# Reshaping a minibinder against an agglutinin C-terminal domain-containing protein

The target, from a Dehalococcoidia bacterium: MDEKETELVELQISYEGLMTGHGYTLTDPTYSALMRFLENDDTDKAEYIKGEYECAEFATNLCNRAEDKDIRCAYVSLRFPDGRGHAIVAFDTIDKGLTYIEPQYDDLVEIEIGKPFYQCIIPSGDYTYEKSDQDDTIEKVLVAW

The starting binder, 63 residues long: RSYEERVEEAEELKERIEEFMEEHGDEDERLEDMYEVVKIILRFASEGGKGKRDYPVEVLSSR

Here is the predicted structure of the unmutated complex.
Amino acid sequence: MDEKETELVELQISYEGLMTGHGYTLTDPTYSALMRFLENDDTDKAEYIKGEYECAEFATNLCNRAEDKDIRCAYVSLRFPDGRGHAIVAFDTIDKGLTYIEPQYDDLVEIEIGKPFYQCIIPSGDYTYEKSDQDDTIEKVLVAW
Amino acid sequence: RSYEERVEEAEELKERIEEFMEEHGDEDERLEDMYEVVKIILRFASEGGKGKRDYPVEVLSSR
């Protein structure tokens, strides 16, 4: 094993040790409990401010608010072409399974690798999302619980 | 291990990953995934996280 691979393995061992945790008290909600939580949450009313309050802040704040109510919430990192990314959240509902949410507007998202992200967002009303100026085809989804 | 110790370990690991990337310029997906998750851990630490997350990770990709 060469020196580079040895160093990478050592990083991975350190990483896995970091993931070795202890019990947490967060629980997965029913779908209806999730919807009630989102209706009462103020994250979707925050103002997007480039360089200060962007998608990652929306996702992080929603996760923190969910944790305050003992609801398990994943931070979801999406990767687009050219190294661009976007952050959303997910909940693993006990009755309807994994549910992705765009936290800026609390819209449901149906993730599909190879599909533009704007087409994955399910409008809550009688509208459609417009095509992004840049290619937002989803190439990778990382779900961090 | 305490939440504060876990955060300190994540900060140290982030620096080691960055040093590795600078030295080797690696495109290994294991490294990229570890780096992304470590950055997520530190984001929650800076944004008022309460240490309740375990950070198990699931990845979907075309490759």
């Amino acid at each position: 094993m060469d020196e580079k691979e040895t160093e990478l393995v050592e990083l991975q061992i350190s990483y896995e040790g970091l993931m070795t945790g202890h019990g947490y008290t967060l629980t997965d909600p029913t779908y209806s409990a999730l919807m009630r939580f989102l209706e009462n949450d103020d994250t979707d009313k925050a103002e997007y401010i480039k360089g200060e309050y962007e998608c990652a802040e929306f996702a992080t704040n929603l996760c923190n608010r969910a944790e305050d109510k003992d609801i398990r919430c994943a931070y979801v990192s999406l990767r687009f072409p050219d190294g661009r990314g976007h952050a959303i959240v997910a909940f693993d509902t006990i009755d309807k399974g994994l549910t992705y949410i765009e936290p800026q507007y609390d819209d449901l998202v149906e993730i599909e690798i190879g599909k533009p992200f704007y087409q994955c967002i399910i409008p809550s009303g009688d509208y459609t999302y417009e095509k992004s100026d840049q290619d937002d085809t989803i190439e990778k989804v990382l779900v961090a619980w | 291990r305490s939440y504060e110790e876990r955060v300190e370990e994540a900060e140290e690991l982030k620096e080691r990953i960055e040093e590795f990337m600078e030295e080797h310029g690696d495109e290994d997906e294991r490294l990229e995934d570890m780096y992304e998750v470590v950055k997520i851990i530190l984001r929650f630490a800076s944004e008022g996280g309460k240490g309740k997350r375990d950070y198990p990770v699931e990845v979907l990709s075309s490759r």

The binder's two helices meet a target helix bearing Leu8, Leu11, Tyr15 and Leu18. The second also reaches target Thr60 and Tyr75. A loop then passes the target's terminal Trp145, and a short strand pairs with target Val141 and Val143.

All structures and effects described here come from computer prediction, and none has been measured. Each variant makes two changes to the best design so far and is compared with it. The residues replaced are always the binder's.

## 1. Positions 23 and 30

Lysine goes in place of Glu23, which sits in the first helix near the like-charged target Glu7. Asparagine goes in place of Arg30, which contacts target Glu5 and Leu8 from the second helix.

With these changes, engagement with the target will likely be enhanced, and both are carried forward. Lys23 forms salt bridges with target Glu3 and Glu7, while Asn30 trades the old contacts for a hydrogen bond to target Gln12. Turning repulsion into attraction is a plausible reason, though neither change is tested alone.

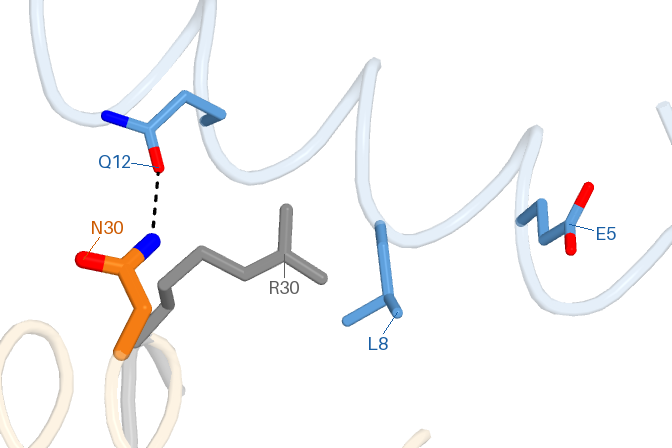
Asparagine in place of Arg30 near target Glu5, Leu8 and Gln12, with the old side chain gray, the new one orange and target residues blue. Only one of the repeated predictions is pictured each time, with dashes for its possible hydrogen bonds; the text counts only contacts that most of the models share.

## 2. Positions 17 and 47

Valine goes in place of Ile17, which rests on target Leu11, and methionine in place of loop residue Glu47, which lies against target Thr60 near Glu57.

The predicted affinity roughly equals that of the best design so far, so neither is kept. Val17 still reaches Leu11, and Met47 lies against Glu57 and Thr60. Removing a charge clash brings no net gain here, perhaps because some packing is lost elsewhere.

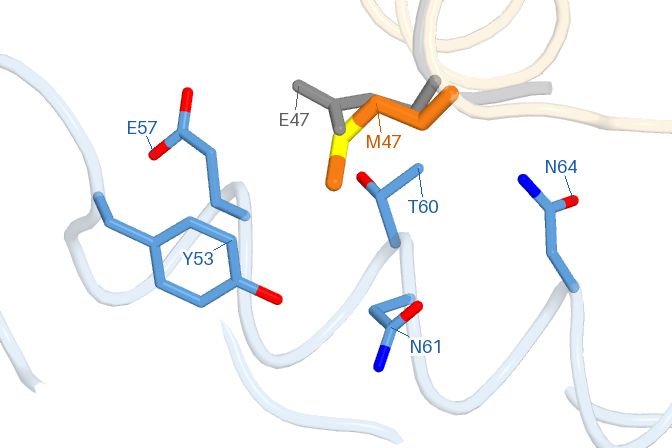
Methionine in place of Glu47, near target Glu57, Thr60 and Asn64.

## 3. Positions 28 and 53

Isoleucine goes in place of Asp28, a loop residue grazing target Leu8. Tyrosine goes in place of loop residue Arg53, which hydrogen-bonds to the backbone of target Cys73, Ala144 and Trp145.

The resulting interface is plausibly less stable in the model, and the variant is dropped. Ile28 settles against Leu8, but Tyr53 only brushes Trp145. Arginine can donate several hydrogen bonds at once, and losing them probably outweighs the added packing.

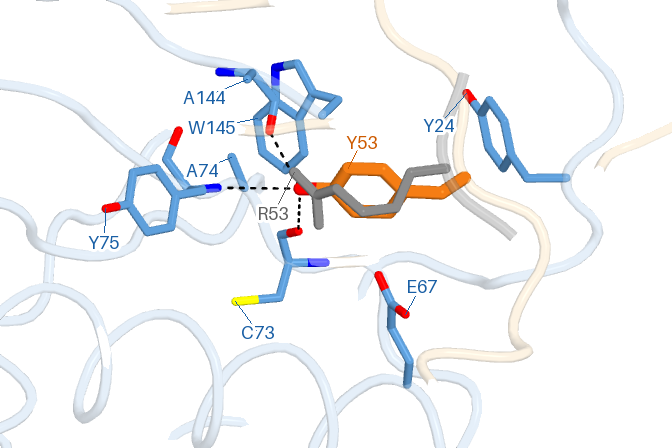
Tyrosine in place of Arg53, near target Cys73, Ala144 and Trp145.

## 4. Positions 43 and 60

Leucine goes in place of Arg43, which lies in the second helix against target Ala56, Thr60 and Tyr75 and pairs with Glu57. Tyrosine goes in place of strand residue Leu60, which contacts target Ile113 and Val141.

If the binder takes on both, its engagement will likely be preserved, and the best design so far stands. Leu43 keeps the packing without the salt bridge, while Tyr60 makes only glancing contacts. The changes may each be neutral, or they may cancel.

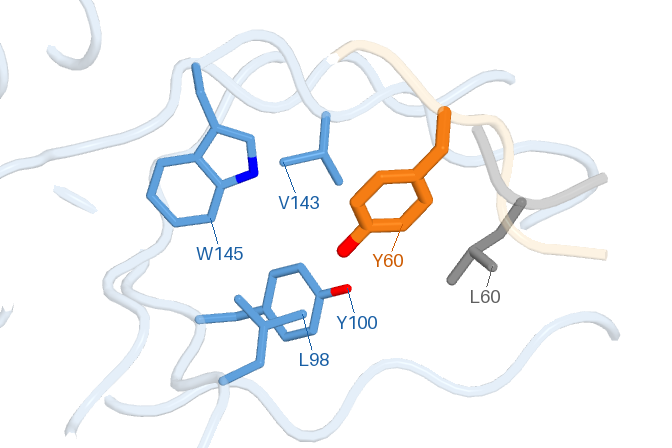
Tyrosine in place of Leu60 near target Tyr100 and Val143, with the old binder laid onto the new pose.

## 5. Positions 43 and 58

Leucine again goes in place of Arg43, the partner of target Glu57. Lysine goes in place of strand residue Glu58, whose backbone bonds to target Val143.

The computed affinity about matches that of the best design so far, and neither is adopted. Lys58 keeps the backbone bond, which needs no particular side chain. Leu43 again covers target Ala56, Thr60 and Tyr75, suggesting that arginine's nonpolar stem does much of its work.

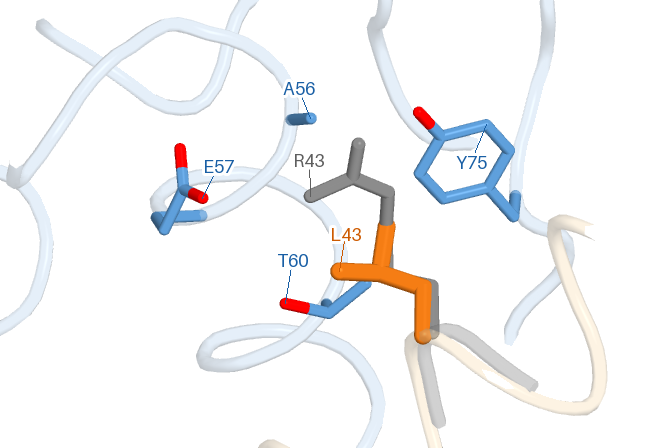
Leucine in place of Arg43, near target Ala56, Glu57, Thr60 and Tyr75.

## 6. Positions 34 and 43

Valine goes in place of Met34, which meets target Gln12 and Tyr15 from the second helix. Histidine goes in place of Arg43, which spans target Glu57 and Tyr75.

The modelled interface is plausibly less stable, so the variant is set aside. Val34 reaches only Tyr15. His43 hydrogen-bonds to target Ala56 and Thr60 but loses the salt bridge and the contact with Tyr75. Either side chain may be too short.

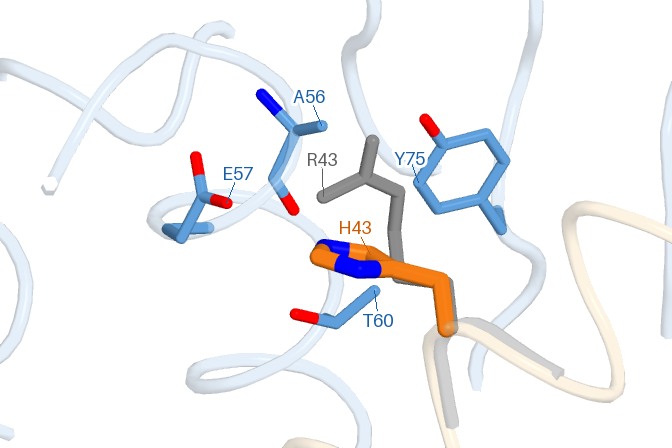
Histidine in place of Arg43, near target Ala56, Glu57, Thr60 and Tyr75.

## 7. Positions 58 and 60

Lysine goes in place of Glu58 and tyrosine in place of Leu60. The old residues bond through their backbones to target Val143 and Val141, and Leu60 also touches Ile113.

Engagement will likely be enhanced, and both changes are carried forward. The backbone bonds persist, and Tyr60 now lies across Val141 and Val143. Its ring may cover the strand better, while lysine may suit this acidic target. Neither change helped alongside Leu43, so either they need each other or Leu43 masked a gain.

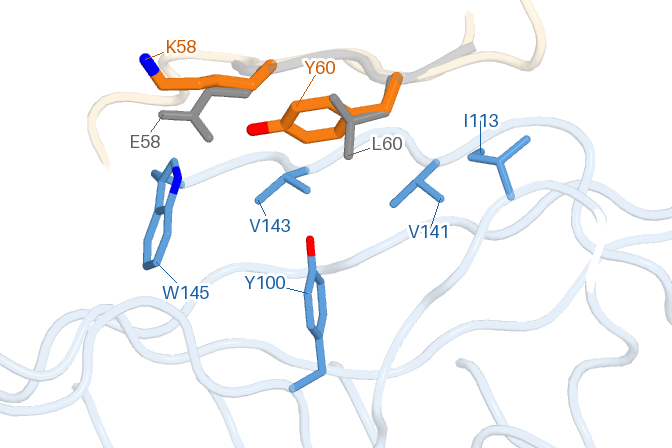
Tyrosine in place of Leu60 and lysine in place of Glu58, near target Ile113, Val141 and Val143.

## 8. Positions 54 and 56

In the loop, serine goes in place of Asp54, which only skims the target. Glutamate goes in place of Pro56, which touches target Trp145 and bonds to its backbone.

The predicted affinity exceeds that of the best design so far, and both are kept. Ser54 nestles against target Tyr24 and hydrogen-bonds to the Trp145 backbone. Glu56 retains proline's contacts and adds a salt bridge with target Arg72. Together they probably fasten the loop to the end of the target chain.

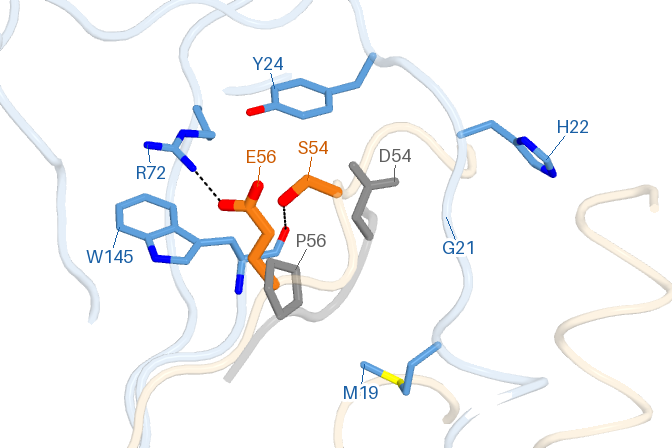
Glutamate in place of Pro56 and serine in place of Asp54, near target Tyr24, Arg72 and Trp145.

## 9. Positions 34 and 53

Isoleucine goes in place of Met34, next to target Gln12 and Tyr15. Glutamine goes in place of Arg53, which now pairs with target Glu67 and bonds to the backbone of Cys73 and Ala144.

The interface is predicted to be much less stable, and the variant is discarded. Ile34 retains both contacts, whereas the shorter, neutral Gln53 loses Glu67 and Cys73. That points to position 53, although a β-branched isoleucine could also disturb the helix.

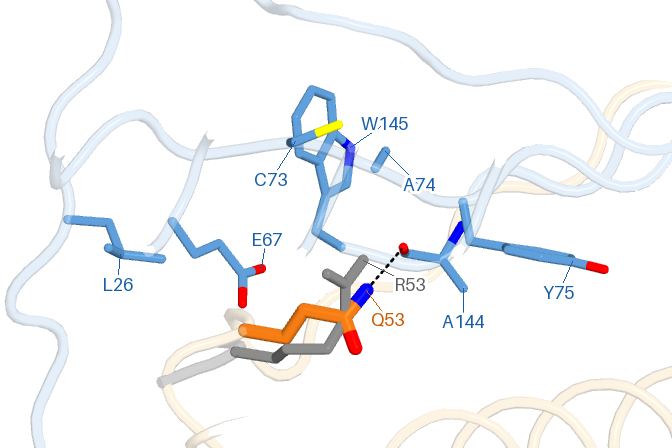
Glutamine in place of Arg53, near target Glu67, Cys73 and Ala144.

## 10. Positions 31 and 40

In the second helix, valine goes in place of Leu31, which touches target Leu8. Phenylalanine goes in place of Ile40, which sits against target Tyr75 and Ala144.

With this pair, engagement will likely be severely impaired, so neither is kept. Val31 hardly reaches Leu8. Phe40 keeps its partners, but nearby binder residues lose contact with target Tyr75 and Leu142. A gap at one position and crowding at the other could both contribute.

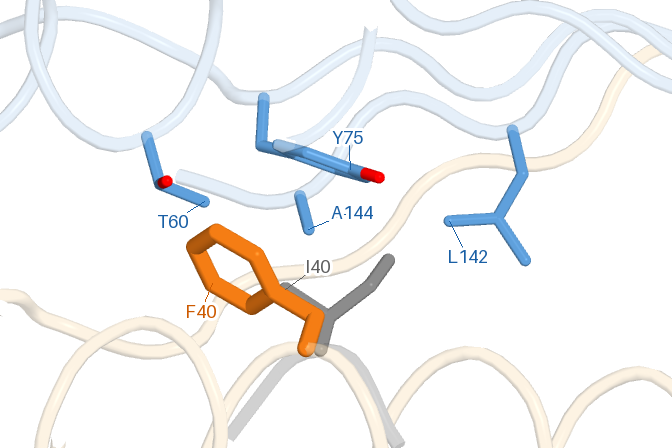
Phenylalanine in place of Ile40, near target Tyr75, Leu142 and Ala144.

## 11. Positions 54 and 56

Aspartate goes in place of Ser54, which contacts target Tyr24 and Trp145. Alanine goes in place of Glu56, the partner of target Arg72.

The computed affinity trails far behind that of the best design so far, which stands. Asp54 loses serine's hydrogen bonds, and Ala56 keeps only its backbone bond to Trp145. This supports the idea that the Ser54 and Glu56 pair anchors the loop, without separating their roles.

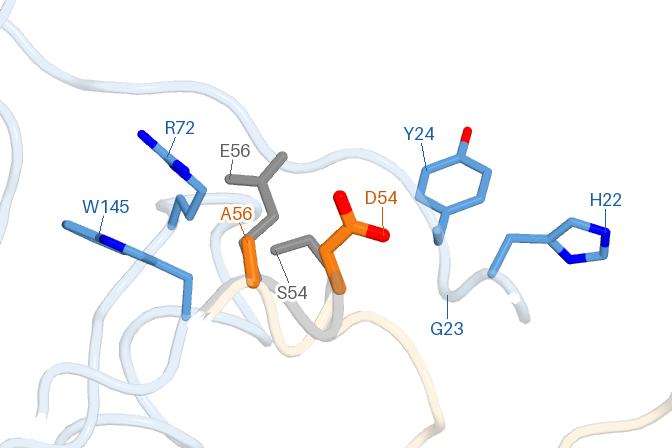
Alanine in place of Glu56 and aspartate in place of Ser54, near target Tyr24, Arg72 and Trp145.

## 12. Positions 17 and 40

Methionine goes in place of Ile17, on target Leu11, and valine in place of Ile40, on target Tyr75 and Ala144.

The modelled interface is plausibly less stable, and both are dropped. Met17 still meets Leu11, but Val40 no longer reaches Ala144. Since phenylalanine also appeared in a poorer variant, position 40 may need a side chain close to isoleucine's size.

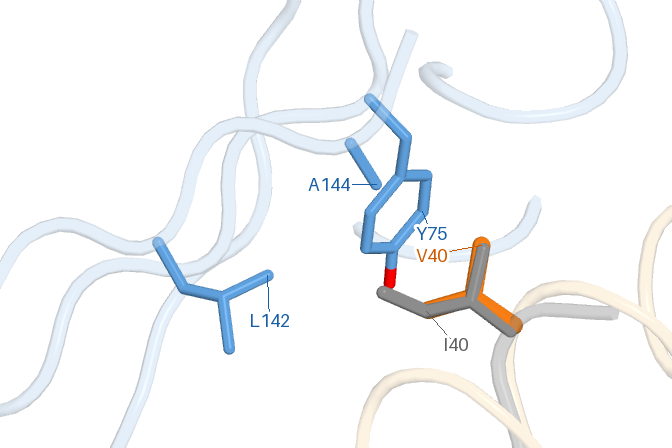
Valine in place of Ile40, near target Tyr75 and Ala144.

## 13. Positions 34 and 43

Histidine goes in place of Met34, beside target Gln12 and Tyr15. Valine goes in place of Arg43, which covers target Thr60 and Tyr75 and pairs with Glu57.

Engagement will likely be greatly impaired, and the variant is rejected. The prediction cannot place this binder reliably, so its contacts offer no explanation. A polar ring may fit poorly at 34, or valine may lack the reach that leucine has at 43.

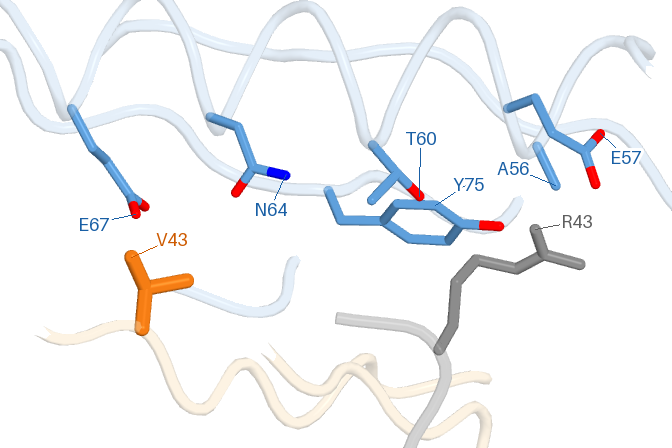
Valine in place of Arg43 near target Glu57, Thr60 and Tyr75, with the variant laid onto the earlier design's pose.

## 14. Positions 29 and 53

Tryptophan goes in place of both Glu29, which pairs with target Lys140 from the second helix, and Arg53, which engages target Glu67, Cys73 and Ala144.

The predicted affinity falls far short of the best design so far, and neither is kept. Trp29 leans on Lys140 and Trp53 on target Ala144 and Trp145, but the salt bridges and arginine's hydrogen bonds vanish. Bulk seems a poor substitute for these polar links.

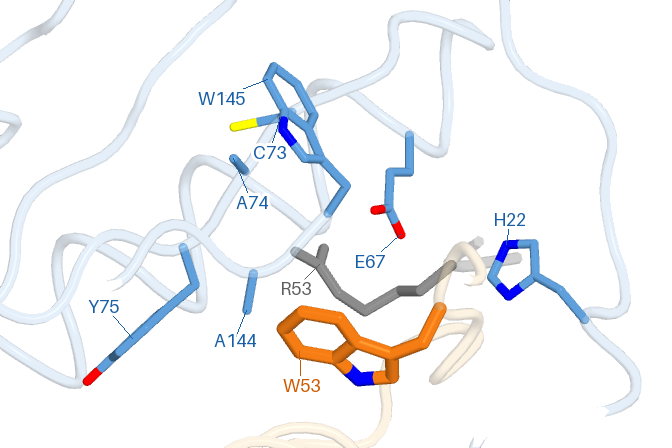
Tryptophan in place of Arg53, near target Glu67, Cys73, Ala144 and Trp145.

## 15. Positions 52 and 60

Glutamate goes in place of loop residue Lys52, which contacts target Leu26 and Glu67 and pairs with Asp70. Phenylalanine goes in place of Tyr60, on target Val141 and Val143.

The interface is expected to be far less stable, so the variant is dropped. Phe60 preserves tyrosine's contacts, while Glu52 loses all of lysine's. Repulsion from the acidic Glu67 and Asp70 is the likelier cause.

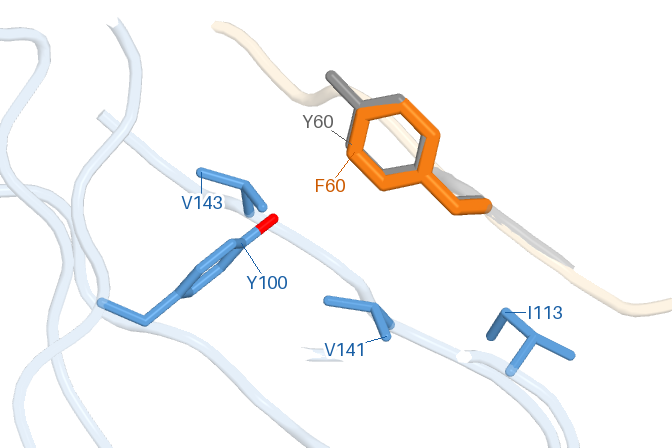
Phenylalanine in place of Tyr60, near target Val141 and Val143.

## 16. Positions 13 and 60

Histidine goes in place of Leu13, which meets target Ser14 and Tyr15 from the first helix. Phenylalanine again goes in place of Tyr60, on target Val141 and Val143.

Engagement will likely be preserved, and the best design so far is unchanged. His13 adds contact with target Leu11 and a hydrogen bond to Ser14, while Phe60 stays on Val141. Tyrosine's hydroxyl appears dispensable, which further implicates Glu52 in the previous variant.

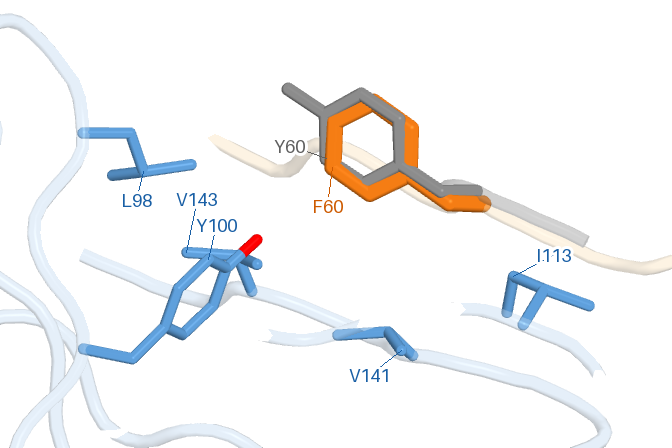
Phenylalanine in place of Tyr60, near target Ile113, Val141 and Val143.

## 17. Positions 24 and 59

Serine goes in place of His24, which touches target Lys4 and hydrogen-bonds to Glu7 from the first helix. Tyrosine goes in place of strand residue Val59, on target Lys140 and Leu142.

The computed affinity trails that of the best design so far, and neither is adopted. Ser24 loses Glu7, Tyr59 loses Lys140, and binder Lys23 parts from target Glu3. Serine may be too short, or tyrosine too bulky.

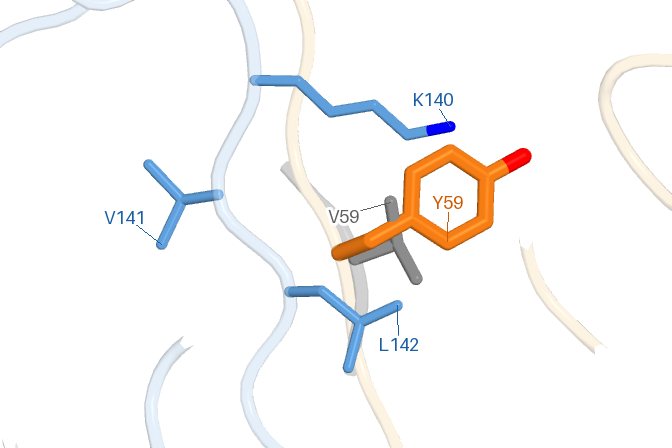
Tyrosine in place of Val59, near target Lys140 and Leu142.

## 18. Positions 1 and 54

Phenylalanine goes in place of Arg1, which bonds to the backbone of target Gly17. Asparagine goes in place of Ser54, next to target Tyr24 and Trp145.

The modelled interface is much less stable, and the variant is discarded. Phe1 finds target Leu18, but Asn54 loses Tyr24 and the bonds to Trp145. Like aspartate, asparagine may not fit where serine does, though losing Arg1 could also matter.

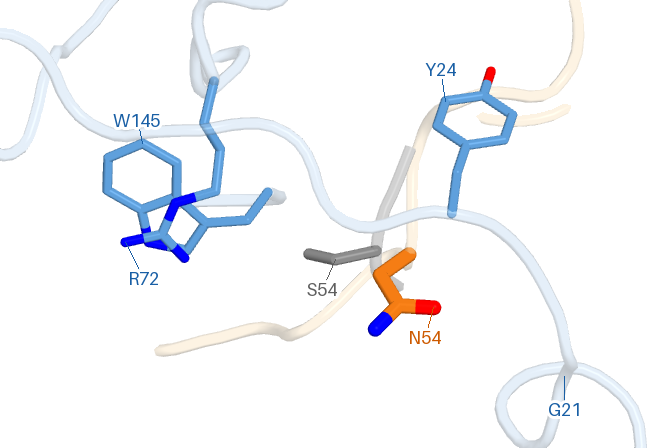
Asparagine in place of Ser54, near target Tyr24 and Trp145.

## 19. Positions 30 and 54

Aspartate goes in place of Asn30, which hydrogen-bonds to target Gln12. Histidine goes in place of Ser54, which bonds to the backbone of target Trp145.

Engagement will likely be sharply impaired, so neither is kept. Asp30 makes no lasting contact and adds negative charge near an acidic helix. His54 keeps the backbone pairing and touches target Tyr24, but lacks the bond made by serine's hydroxyl. Both losses may count.

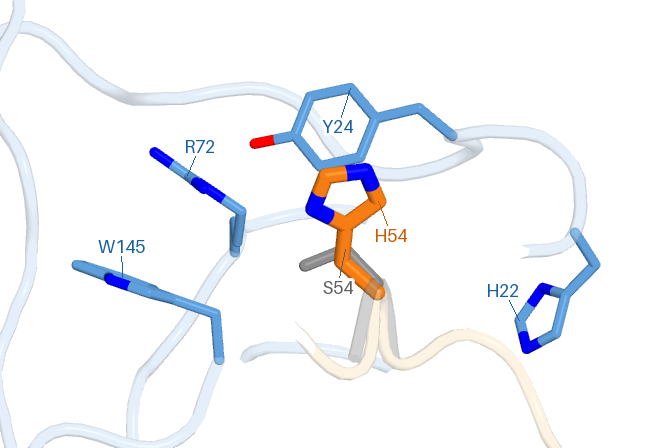
Histidine in place of Ser54, near target Tyr24, Arg72 and Trp145.

## What the predictions favor

The best design overall is variant 8: RSYEERVEEAEELKERIEEFMEKHGDEDENLEDMYEVVKIILRFASEGGKGKRSYEVKVYSSR

It carries Lys23, Asn30, Ser54, Glu56, Lys58 and Tyr60. It is predicted to bind far better than the starting binder, with a confidently modelled interface.

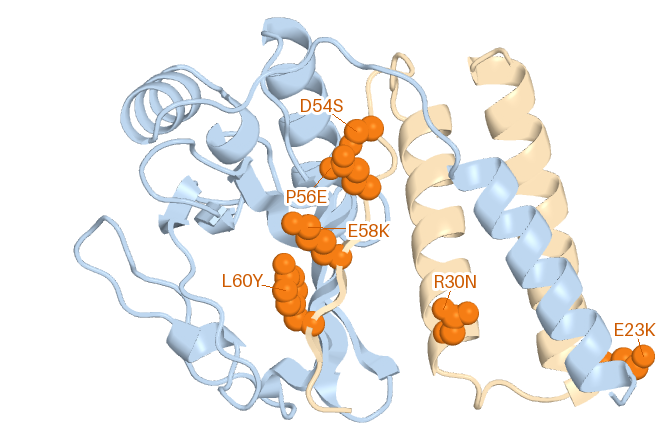
The whole final complex, with the target pale blue, the binder pale orange and the side chains that differ from the start as orange spheres.

Along the helices, the predictions favor well-fitted nonpolar side chains: binder Leu31 on target Leu8, Met34 on Tyr15, and Ile40 against Tyr75 and Ala144. Position 43 seems to need arginine or leucine to reach target Tyr75. At the edge, they favor binder Lys23 facing target Glu3 and Glu7, with neutral Asn30 beside Gln12.

The loop appears especially demanding. The predictions favor positive Lys52 and Arg53 facing target Asp70 and Glu67, small Ser54 bonding to the Trp145 backbone, and Glu56 opposite Arg72. In the strand, they favor intact backbone pairing, with Lys58, a compact Val59 and an aromatic ring at 60.

Because the changes come in pairs, single-residue lessons remain inferences. The predictions argue against replacing Arg53, enlarging Ser54, resizing Ile40, shortening the helical side chains at 31, 34 and 43 to valine, or putting negative charge at 30 or 52.